# Designing a nanobody against an RNA-binding S4 domain-containing protein

The target was an RNA-binding S4 domain-containing protein from Actinomycetes.

Target sequence: MAHPGTEPVDVPIRDTAIRLGQFLKLSGLIDSGADAKAVIANGLVTVNGEVENRRGRQLQPADVVMFAGRGARVAAG

Starting nanobody, numbered sequentially rather than by an antibody scheme: EVQLVESGGGLVQAGESLRLSCAASGSVSRILEIGWYRQPPGKQREGVAAIILDRVLKYAESVKGRFAISKANAKNTVYLQMNSLRPEDTAVYYCKVLLRSGAYWGQGTQVTVSS

Predicted complex (target, then binder):
């Protein structure tokens, strides 16, 4: 079970896209870039329901990132 | 600099139970994930159960309702209770600890379930 029943929180970005590692930190799903690198590389993060292993994955508005039962959705600024 | 010691594997009949344990020692800092993976004969290693950030439990769909992961307070020991075992649960079971510094794996313990 990936999440305990909370809707993803909308997180606005300044640009038209954002890299996954940057978004995890921006959204507060992870508070450290080193932790983000470790959890992404080890398959703990999903984008739109699928495991993403690339920290540099480009995210666009409406993409949903899930980690540790919490989620964040990329929103236009 | 992290050592993981698994125990509790063995040979059992379908329907029986086993309990695996894994003790982590050494320079154990903030644990991002601790749990169990398994490698069935001739197949790739797959996740079984994990505790993420000491609060979120995650299970493979094939083991939900039958397996339970738990962690002993302040002992850095994780357990996997495996009930209603099936032949397809036969695998080498590996303990994994994910730290900021990287992933650490145990040597594995064999679980064999006969029909």
């Amino acid at each position: 079970m990936a999440h305990p029943g909370t809707e993803p929180v909308d997180v606005p970005i300044r640009d038209t896209a954002i890299r996954l590692g940057q978004f995890l930190k921006l959204s507060g799903l992870i508070d450290s870039g080193a932790d983000a690198k470790a959890v992404i590389a080890n398959g703990l993060v999903t984008v739109n329901g699928e495991v993403e292993n690339r920290r540099g994955r480009q995210l666009q508005p409406a993409d949903v990132v899930m980690f540790a039962g919490r989620g964040a959705r990329v929103a236009a600024g | 600099e992290v050592q993981l010691v698994e125990s509790g594997g063995g040979l059992v009949q379908a329907g029986e139970s086993l309990r695996l344990s894994c003790a982590a020692s050494g320079s154990v800092s903030r644990i991002l994930e601790i749990g169990w993976y398994r490698q069935p004969p001739g197949k790739q290693r797959e996740g079984v159960a994990a505790i993420i950030l000491d609060r979120v439990l995650k299970y493979a769909e094939s083991v939900k309702g039958r397996f339970a992961i738990s962690k002993a307070n302040a002992k850095n020991t994780v357990y996997l209770q495996m009930n209603s075992l099936r032949p397809e649960d036969t695998a080498v079971y590996y303990c994994k600890v994910l730290l900021r510094s990287g992933a650490y794996w145990g040597q594995g313990t064999q679980v064999t379930v006969s029909s």

All structures and binding effects were computed, not measured.

## Design 1: Y59M/L98F/A103L

As a result of Y59M/L98F/A103L, predicted affinity fell below that of the starting nanobody. Leu98 in CDR3 had rested against target Val39 and Asn42, while binder Tyr59 and Ala103 only grazed target Met1 and Asn42, respectively. The variant could not be placed reliably. Larger side chains at 98 and 103 may have crowded the target helix.

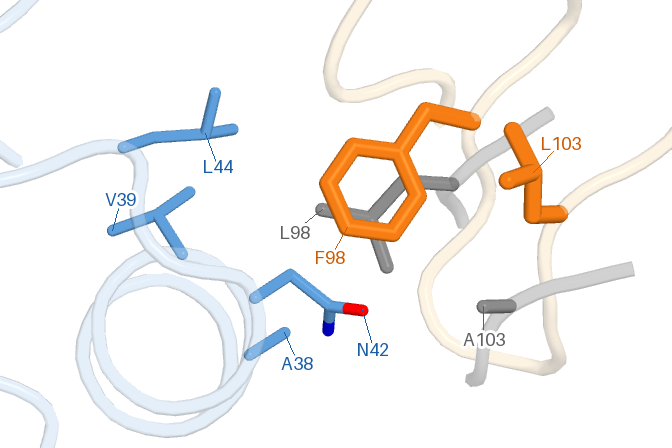
L98F/A103L near target Val39, Asn42 and Leu44, with old side chains gray, new ones orange and target residues blue. Dashes in these pictures mark polar contacts in a single prediction; some don't hold up in repeat predictions, and the text doesn't count them.

## Design 2: V56D/A103V

Variant V56D/A103V increased predicted affinity and became the running best. In CDR2, Val56 had touched only target Ala68. Asp56 kept that contact and also lay against target Arg70, forming a salt bridge. Binder Val103, like the alanine before it, hardly reached target Asn42. The new charge pair seemed the likelier contributor, although the mutations were not separated.

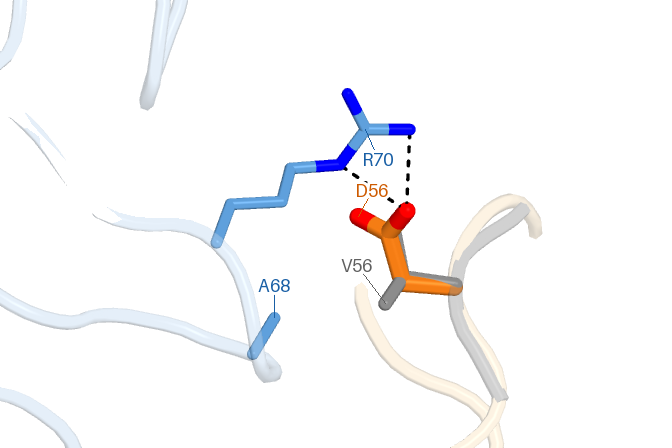
V56D beside target Ala68 and Arg70, with the old binder superimposed on the new pose.

## Design 3: R30P/I52V/R100T

Under R30P/I52V/R100T, modelled binding was far worse. Arg30 in CDR1 and Arg100 in CDR3 had both formed salt bridges with target Asp35, and Ile52 in CDR2 had covered target Phe67 and Ala68. No dependable pose emerged, perhaps because the design removed both positive charges while shortening a hydrophobic side chain.

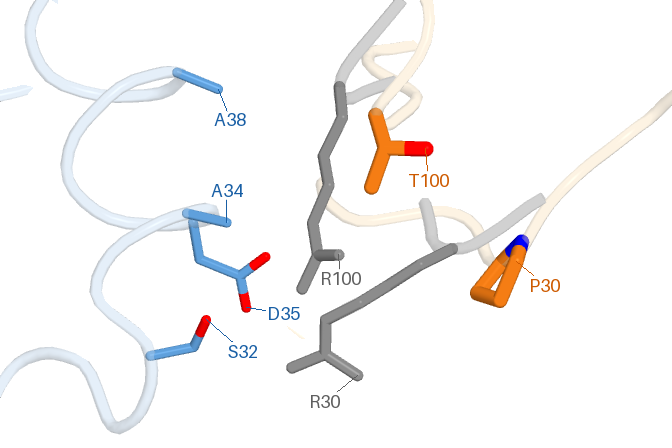
R30P/R100T near target Ala34 and Asp35, with the variant overlaid on the earlier pose.

## Design 4: L53F/L98Y/V103L

The short version for L53F/L98Y/V103L: much worse predicted binding. Leu53 in CDR2 had contacted target Phe67, and binder Leu98 had leaned on target Asn42. The variant had no convincing placement. Like Design 1, it enlarged positions 98 and 103, so crowding was again plausible, and the effect of Phe53 remained unknown.

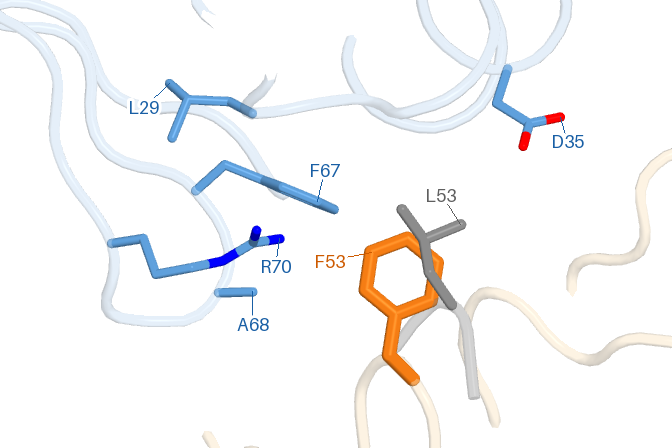
L53F among target Leu29, Asp35, Phe67 and Ala68.

## Design 5: R30L/R100W

As a result of R30L/R100W, a great deal of predicted affinity was lost. Both binder arginines that paired with target Asp35 became hydrophobic residues, and no reliable complex was found. This suggested that the target's carboxylate needed polar partners, since burying an unpaired charge is costly.

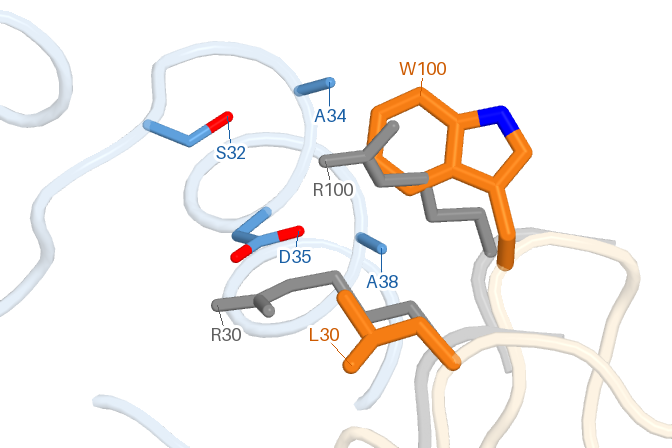
R30L/R100W near target Ala34, Asp35 and Ala38, with the variant overlaid on the earlier pose.

## Design 6: L53Y/K58R

Variant L53Y/K58R raised computed affinity relative to the running best, and both CDR2 mutations were carried forward. Where Leu53 had met only target Phe67, Tyr53 lay against target Ile30, Asp31, Asp35, Phe67 and Ala68. It also hydrogen-bonded to Asp35 and the backbone of Asp31. A ring tipped with a hydroxyl appeared well suited to this partly hydrophobic, partly polar site.

Binder Arg58 merely brushed target Ala68. Elsewhere, binder Ile52 gained contact with target Leu44, while binder Asp56 stopped packing against target Arg70.

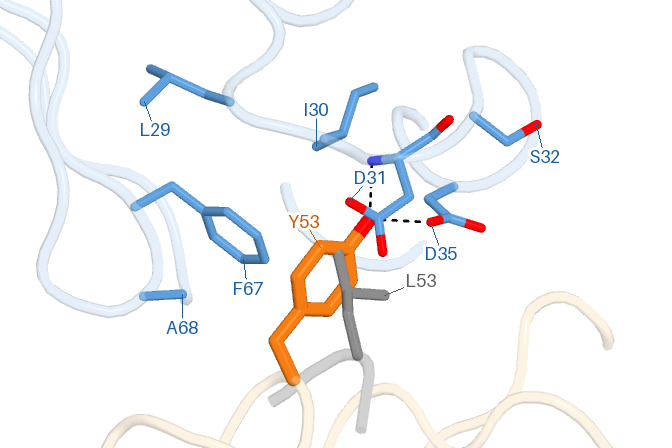
L53Y among target Ile30, Asp31, Asp35, Phe67 and Ala68.

## Design 7: D56Y

Under D56Y, predicted binding was essentially unaffected, so the running best kept Asp56. Aspartate had packed against target Ala68, whereas tyrosine reached Arg70 too, and binder Arg58 settled onto Ala68. However, binder Leu32, Ile52 and Tyr53 lost contact with target Val39, Leu44 and Ala68, respectively. The gains and losses may have cancelled.

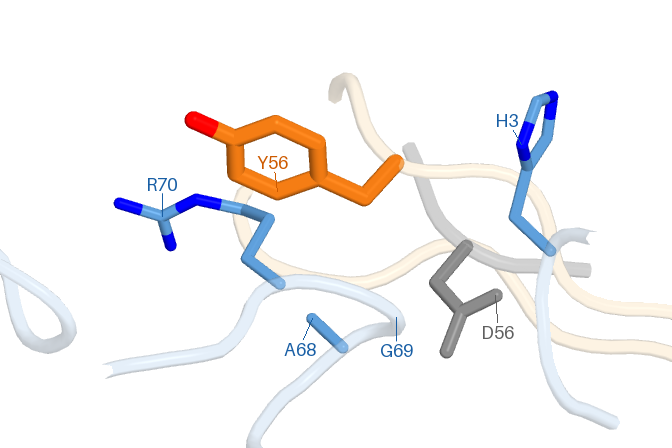
D56Y beside target Ala68, Gly69 and Arg70.

## Design 8: Y53L/D56Y

The short version for Y53L/D56Y: binding was expected to be worse. The nanobody adopted a different pose, with Leu53 against target Asp35 and Val39. Binder Tyr56 took over the hydrogen bonds that Tyr53 had made to target Asp35 and the Asp31 backbone. Since D56Y alone had been about neutral, the decline pointed to the loss of Tyr53.

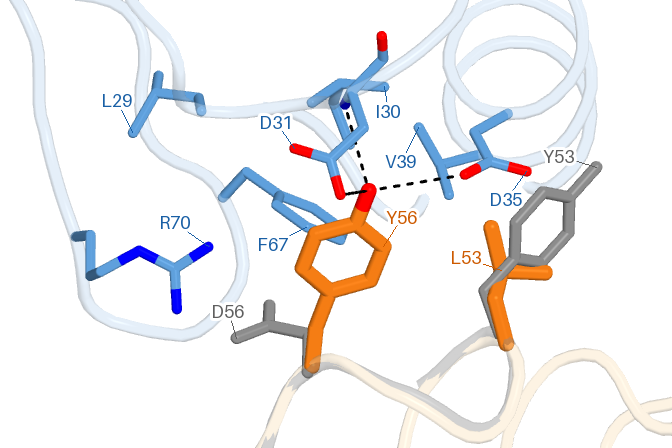
Y53L/D56Y near target Asp31, Asp35, Val39 and Phe67, with the old binder superimposed on the new pose.

## Design 9: I52E/L98Y/R100L

As a result of I52E/L98Y/R100L, computed affinity dropped sharply, and no trustworthy pose remained. Binder Ile52 had sat on target Leu44, Phe67 and Ala68, a nonpolar patch probably unsuited to glutamate. The design also enlarged binder Leu98, which had touched target Ala38 and Asn42, and removed the polar links from Arg100 to target Ser32 and Asp35. Any of these could have contributed.

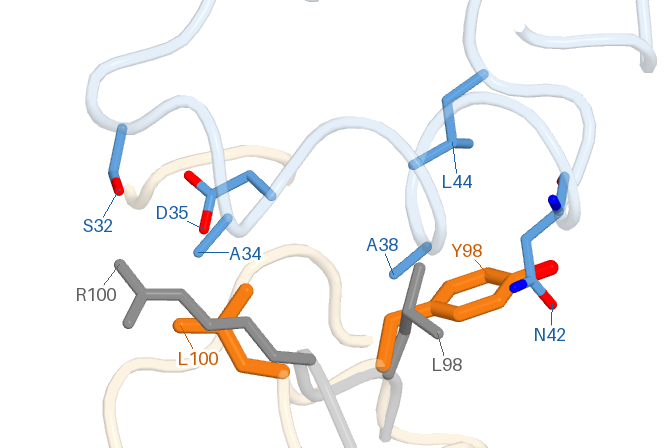
L98Y/R100L near target Asp35, Ala38 and Asn42, with the variant overlaid on the earlier pose.

## Design 10: Y53R

Variant Y53R greatly decreased predicted affinity relative to the running best. This single mutation left the nanobody without a credible placement. Although arginine could in principle pair with target Asp31 or Asp35, it apparently could not replace the ring packing and hydrogen bonds of Tyr53.

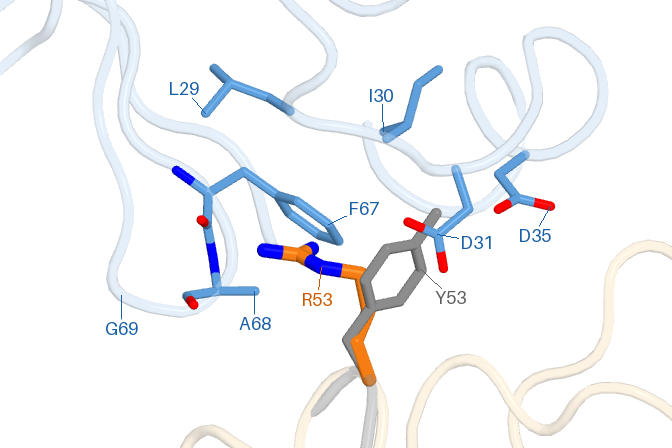
Y53R near target Asp31, Asp35 and Phe67, with the variant overlaid on the earlier pose.

## Design 11: R100Q

Under R100Q, modelled binding was better, and the mutation was retained. Binder Arg100 had hydrogen-bonded to target Ser32, touched Ala34 and formed a salt bridge with Asp35. Gln100 kept the Ala34 contact and hydrogen-bonded to Asp35 instead.

The contacts alone did not explain the gain. With binder Arg30 already supplying a countercharge to Asp35, a smaller, neutral partner may have been easier to accommodate.

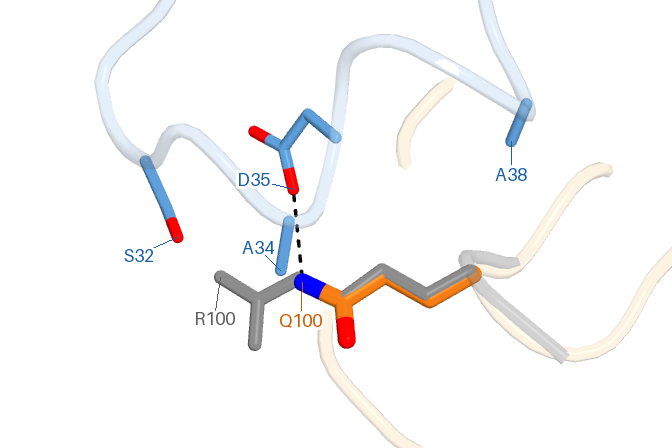
R100Q beside target Ser32, Ala34 and Asp35.

## Design 12: E33M/D56Y/V103A

The short version for E33M/D56Y/V103A: better predicted binding, and a new running best. In CDR1, Met33 touched target Leu44 as glutamate had, but offered it a nonpolar partner. Binder Tyr56 spanned target Ala68 and Arg70, giving up the aspartate's hydrogen bond to the Gly69 backbone. The restored Ala103 stayed marginal.

Elsewhere, binder Arg55 gained a salt bridge with target Asp31, Lys96 a hydrogen bond to target Asn42, and Arg58 packing against target Ala68, while some other contacts lapsed. D56Y had been neutral in an earlier background, making Met33 a plausible contributor, but no mutation could be credited alone.

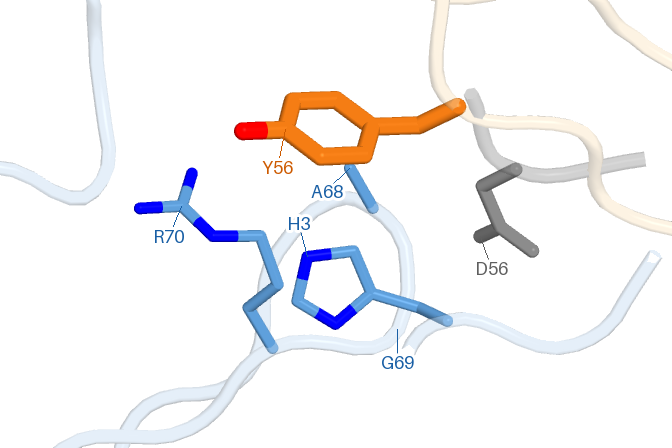
D56Y near target His3, Ala68, Gly69 and Arg70.

## Design 13: A103G

As a result of A103G, predicted affinity declined. Ala103 in CDR3 had only skimmed target Asn42, and glycine made no persistent contact. So faint a contact hardly explained the result, and glycine may instead have loosened the loop.

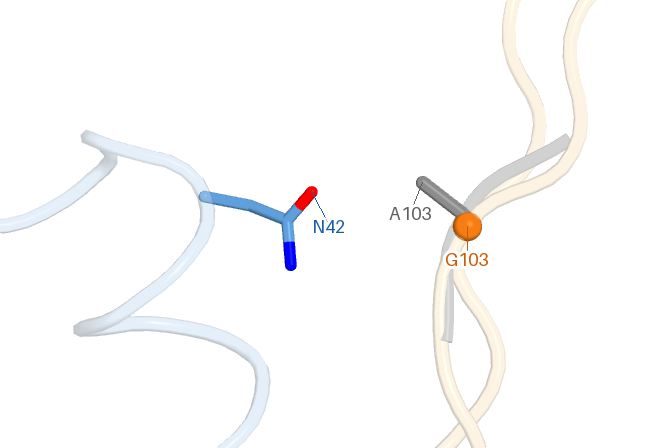
A103G beside target Asn42.

## Design 14: Y59S/L98R

Variant Y59S/L98R had far lower computed affinity than the running best. Binder Leu98 had nestled against target Ala38, Val39 and Asn42. In a changed pose, Arg98 instead hydrogen-bonded to the backbone of target Asn42 and Gly43, probably a poor exchange for that packing. Binder position 59 made no lasting contact either way, although an indirect effect remained possible.

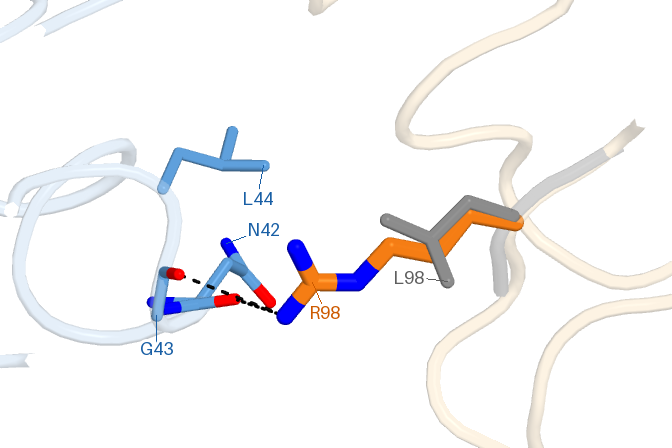
L98R near target Asn42, Gly43 and Leu44, with the old binder superimposed on the new pose.

## Design 15: L32K/L98D

Under L32K/L98D, predicted binding was much worse, with no reliable pose. Both binder leucines had lain along the target helix, Leu32 of CDR1 at Asp35 and Leu98 at Ala38, Val39 and Asn42. Any attraction between lysine and Asp35 seemed insufficient to offset placing charges at these packing positions.

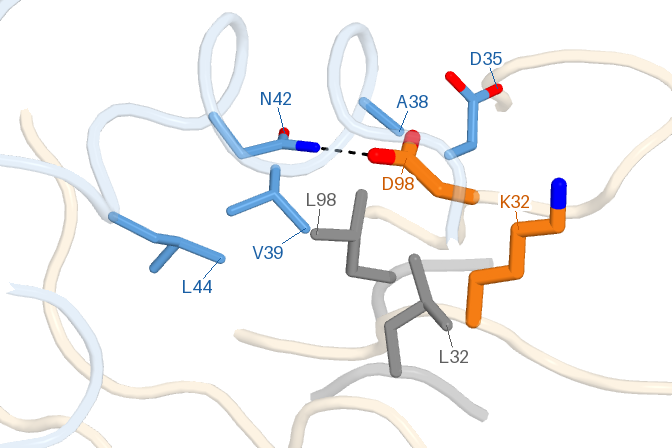
L32K/L98D near target Asp35, Ala38, Val39 and Asn42.

## Design 16: R58I/Q100R

The short version for R58I/Q100R: little predicted change, so the running best stood. Binder Ile58 kept contact with target Ala68 but lost Gly69, while Arg100 recovered its hydrogen bond to target Ser32 and salt bridge with Asp35. As in Design 11, these extra polar contacts brought no evident advantage.

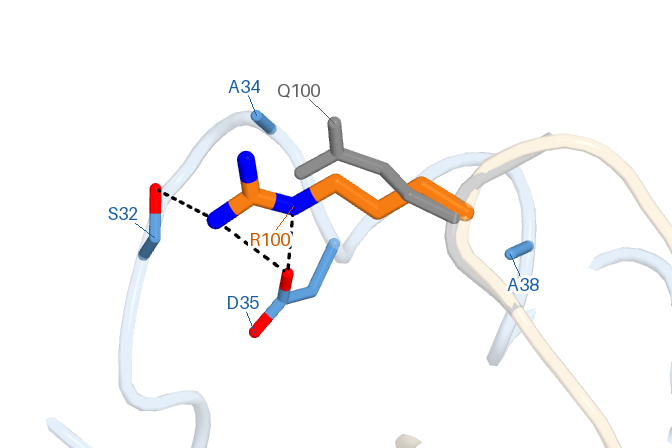
Q100R beside target Ser32, Ala34 and Asp35.

## Design 17: Y53L/R58D/Q100R

As a result of Y53L/R58D/Q100R, modelled affinity fell steeply. The pose shifted, and binder Leu53 lay against target Asp35 and Val39 without the tyrosine's hydrogen bonds. Binder Asp58 met target Met1, His3 and Ala68, but Arg100 had no stable partner, and Leu32, Lys96 and Leu98 each lost a contact with the target helix. Removing Tyr53 was a likely cause, although the charge reversal at 58 may have added to it.

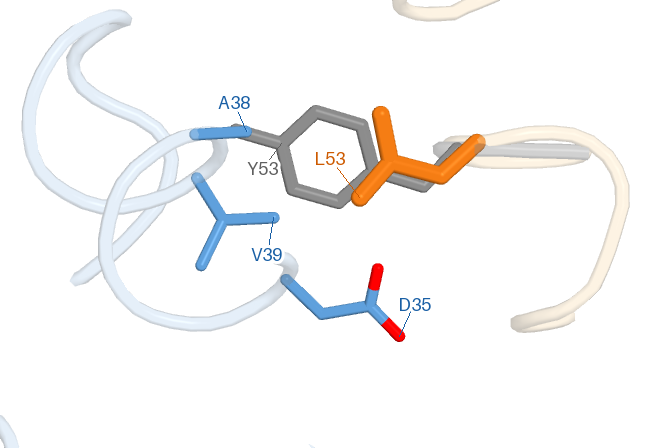
Y53L near target Asp35, Ala38 and Val39, with the old binder superimposed on the new pose.

## The final design: E33M/L53Y/V56Y/K58R/R100Q

Design 12 was the best overall. It was predicted to bind far better than the starting nanobody, and its interface was modelled with confidence.

Final sequence: EVQLVESGGGLVQAGESLRLSCAASGSVSRILMIGWYRQPPGKQREGVAAIIYDRYLRYAESVKGRFAISKANAKNTVYLQMNSLRPEDTAVYYCKVLLQSGAYWGQGTQVTVSS

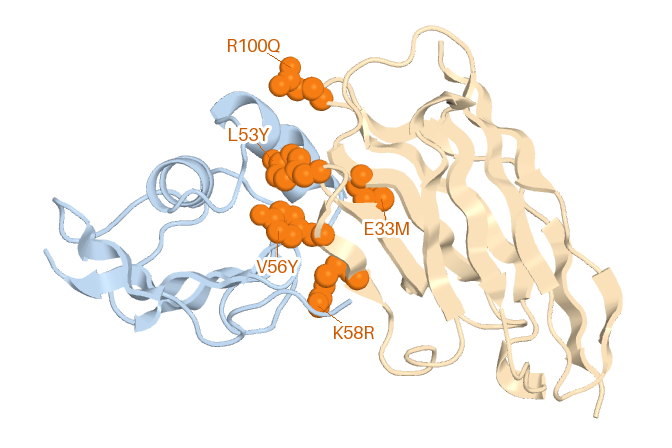
The whole final complex, with the target pale blue, the binder pale orange and side chains that differ from the start as orange spheres.

## What the predictions favored

The clearest preference was for tyrosine at binder position 53, packing against target Ile30 and Phe67 while hydrogen-bonding to Asp35 and the Asp31 backbone. Target Asp35 also appeared to favor the polar company of binder Arg30 and Gln100, with glutamine outperforming arginine when compared directly.

Around this center, the best model used nonpolar binder side chains: Leu32 and Leu98 on the target helix, Met33 on target Leu44, and Ile52 on target Phe67 and Ala68. Binder Arg55 and Lys96 added polar links to target Asp31 and Asn42. Positions 56 and 58 seemed more tolerant, accepting aspartate or tyrosine and arginine or isoleucine, respectively.

The predictions argued directly against leucine or arginine at 53 and glycine at 103. They also disfavored replacing Leu98 with aromatic or charged residues, shortening or charging Ile52, and removing the Asp35 partners at 30 and 100 together, although those lessons rested on designs with several mutations.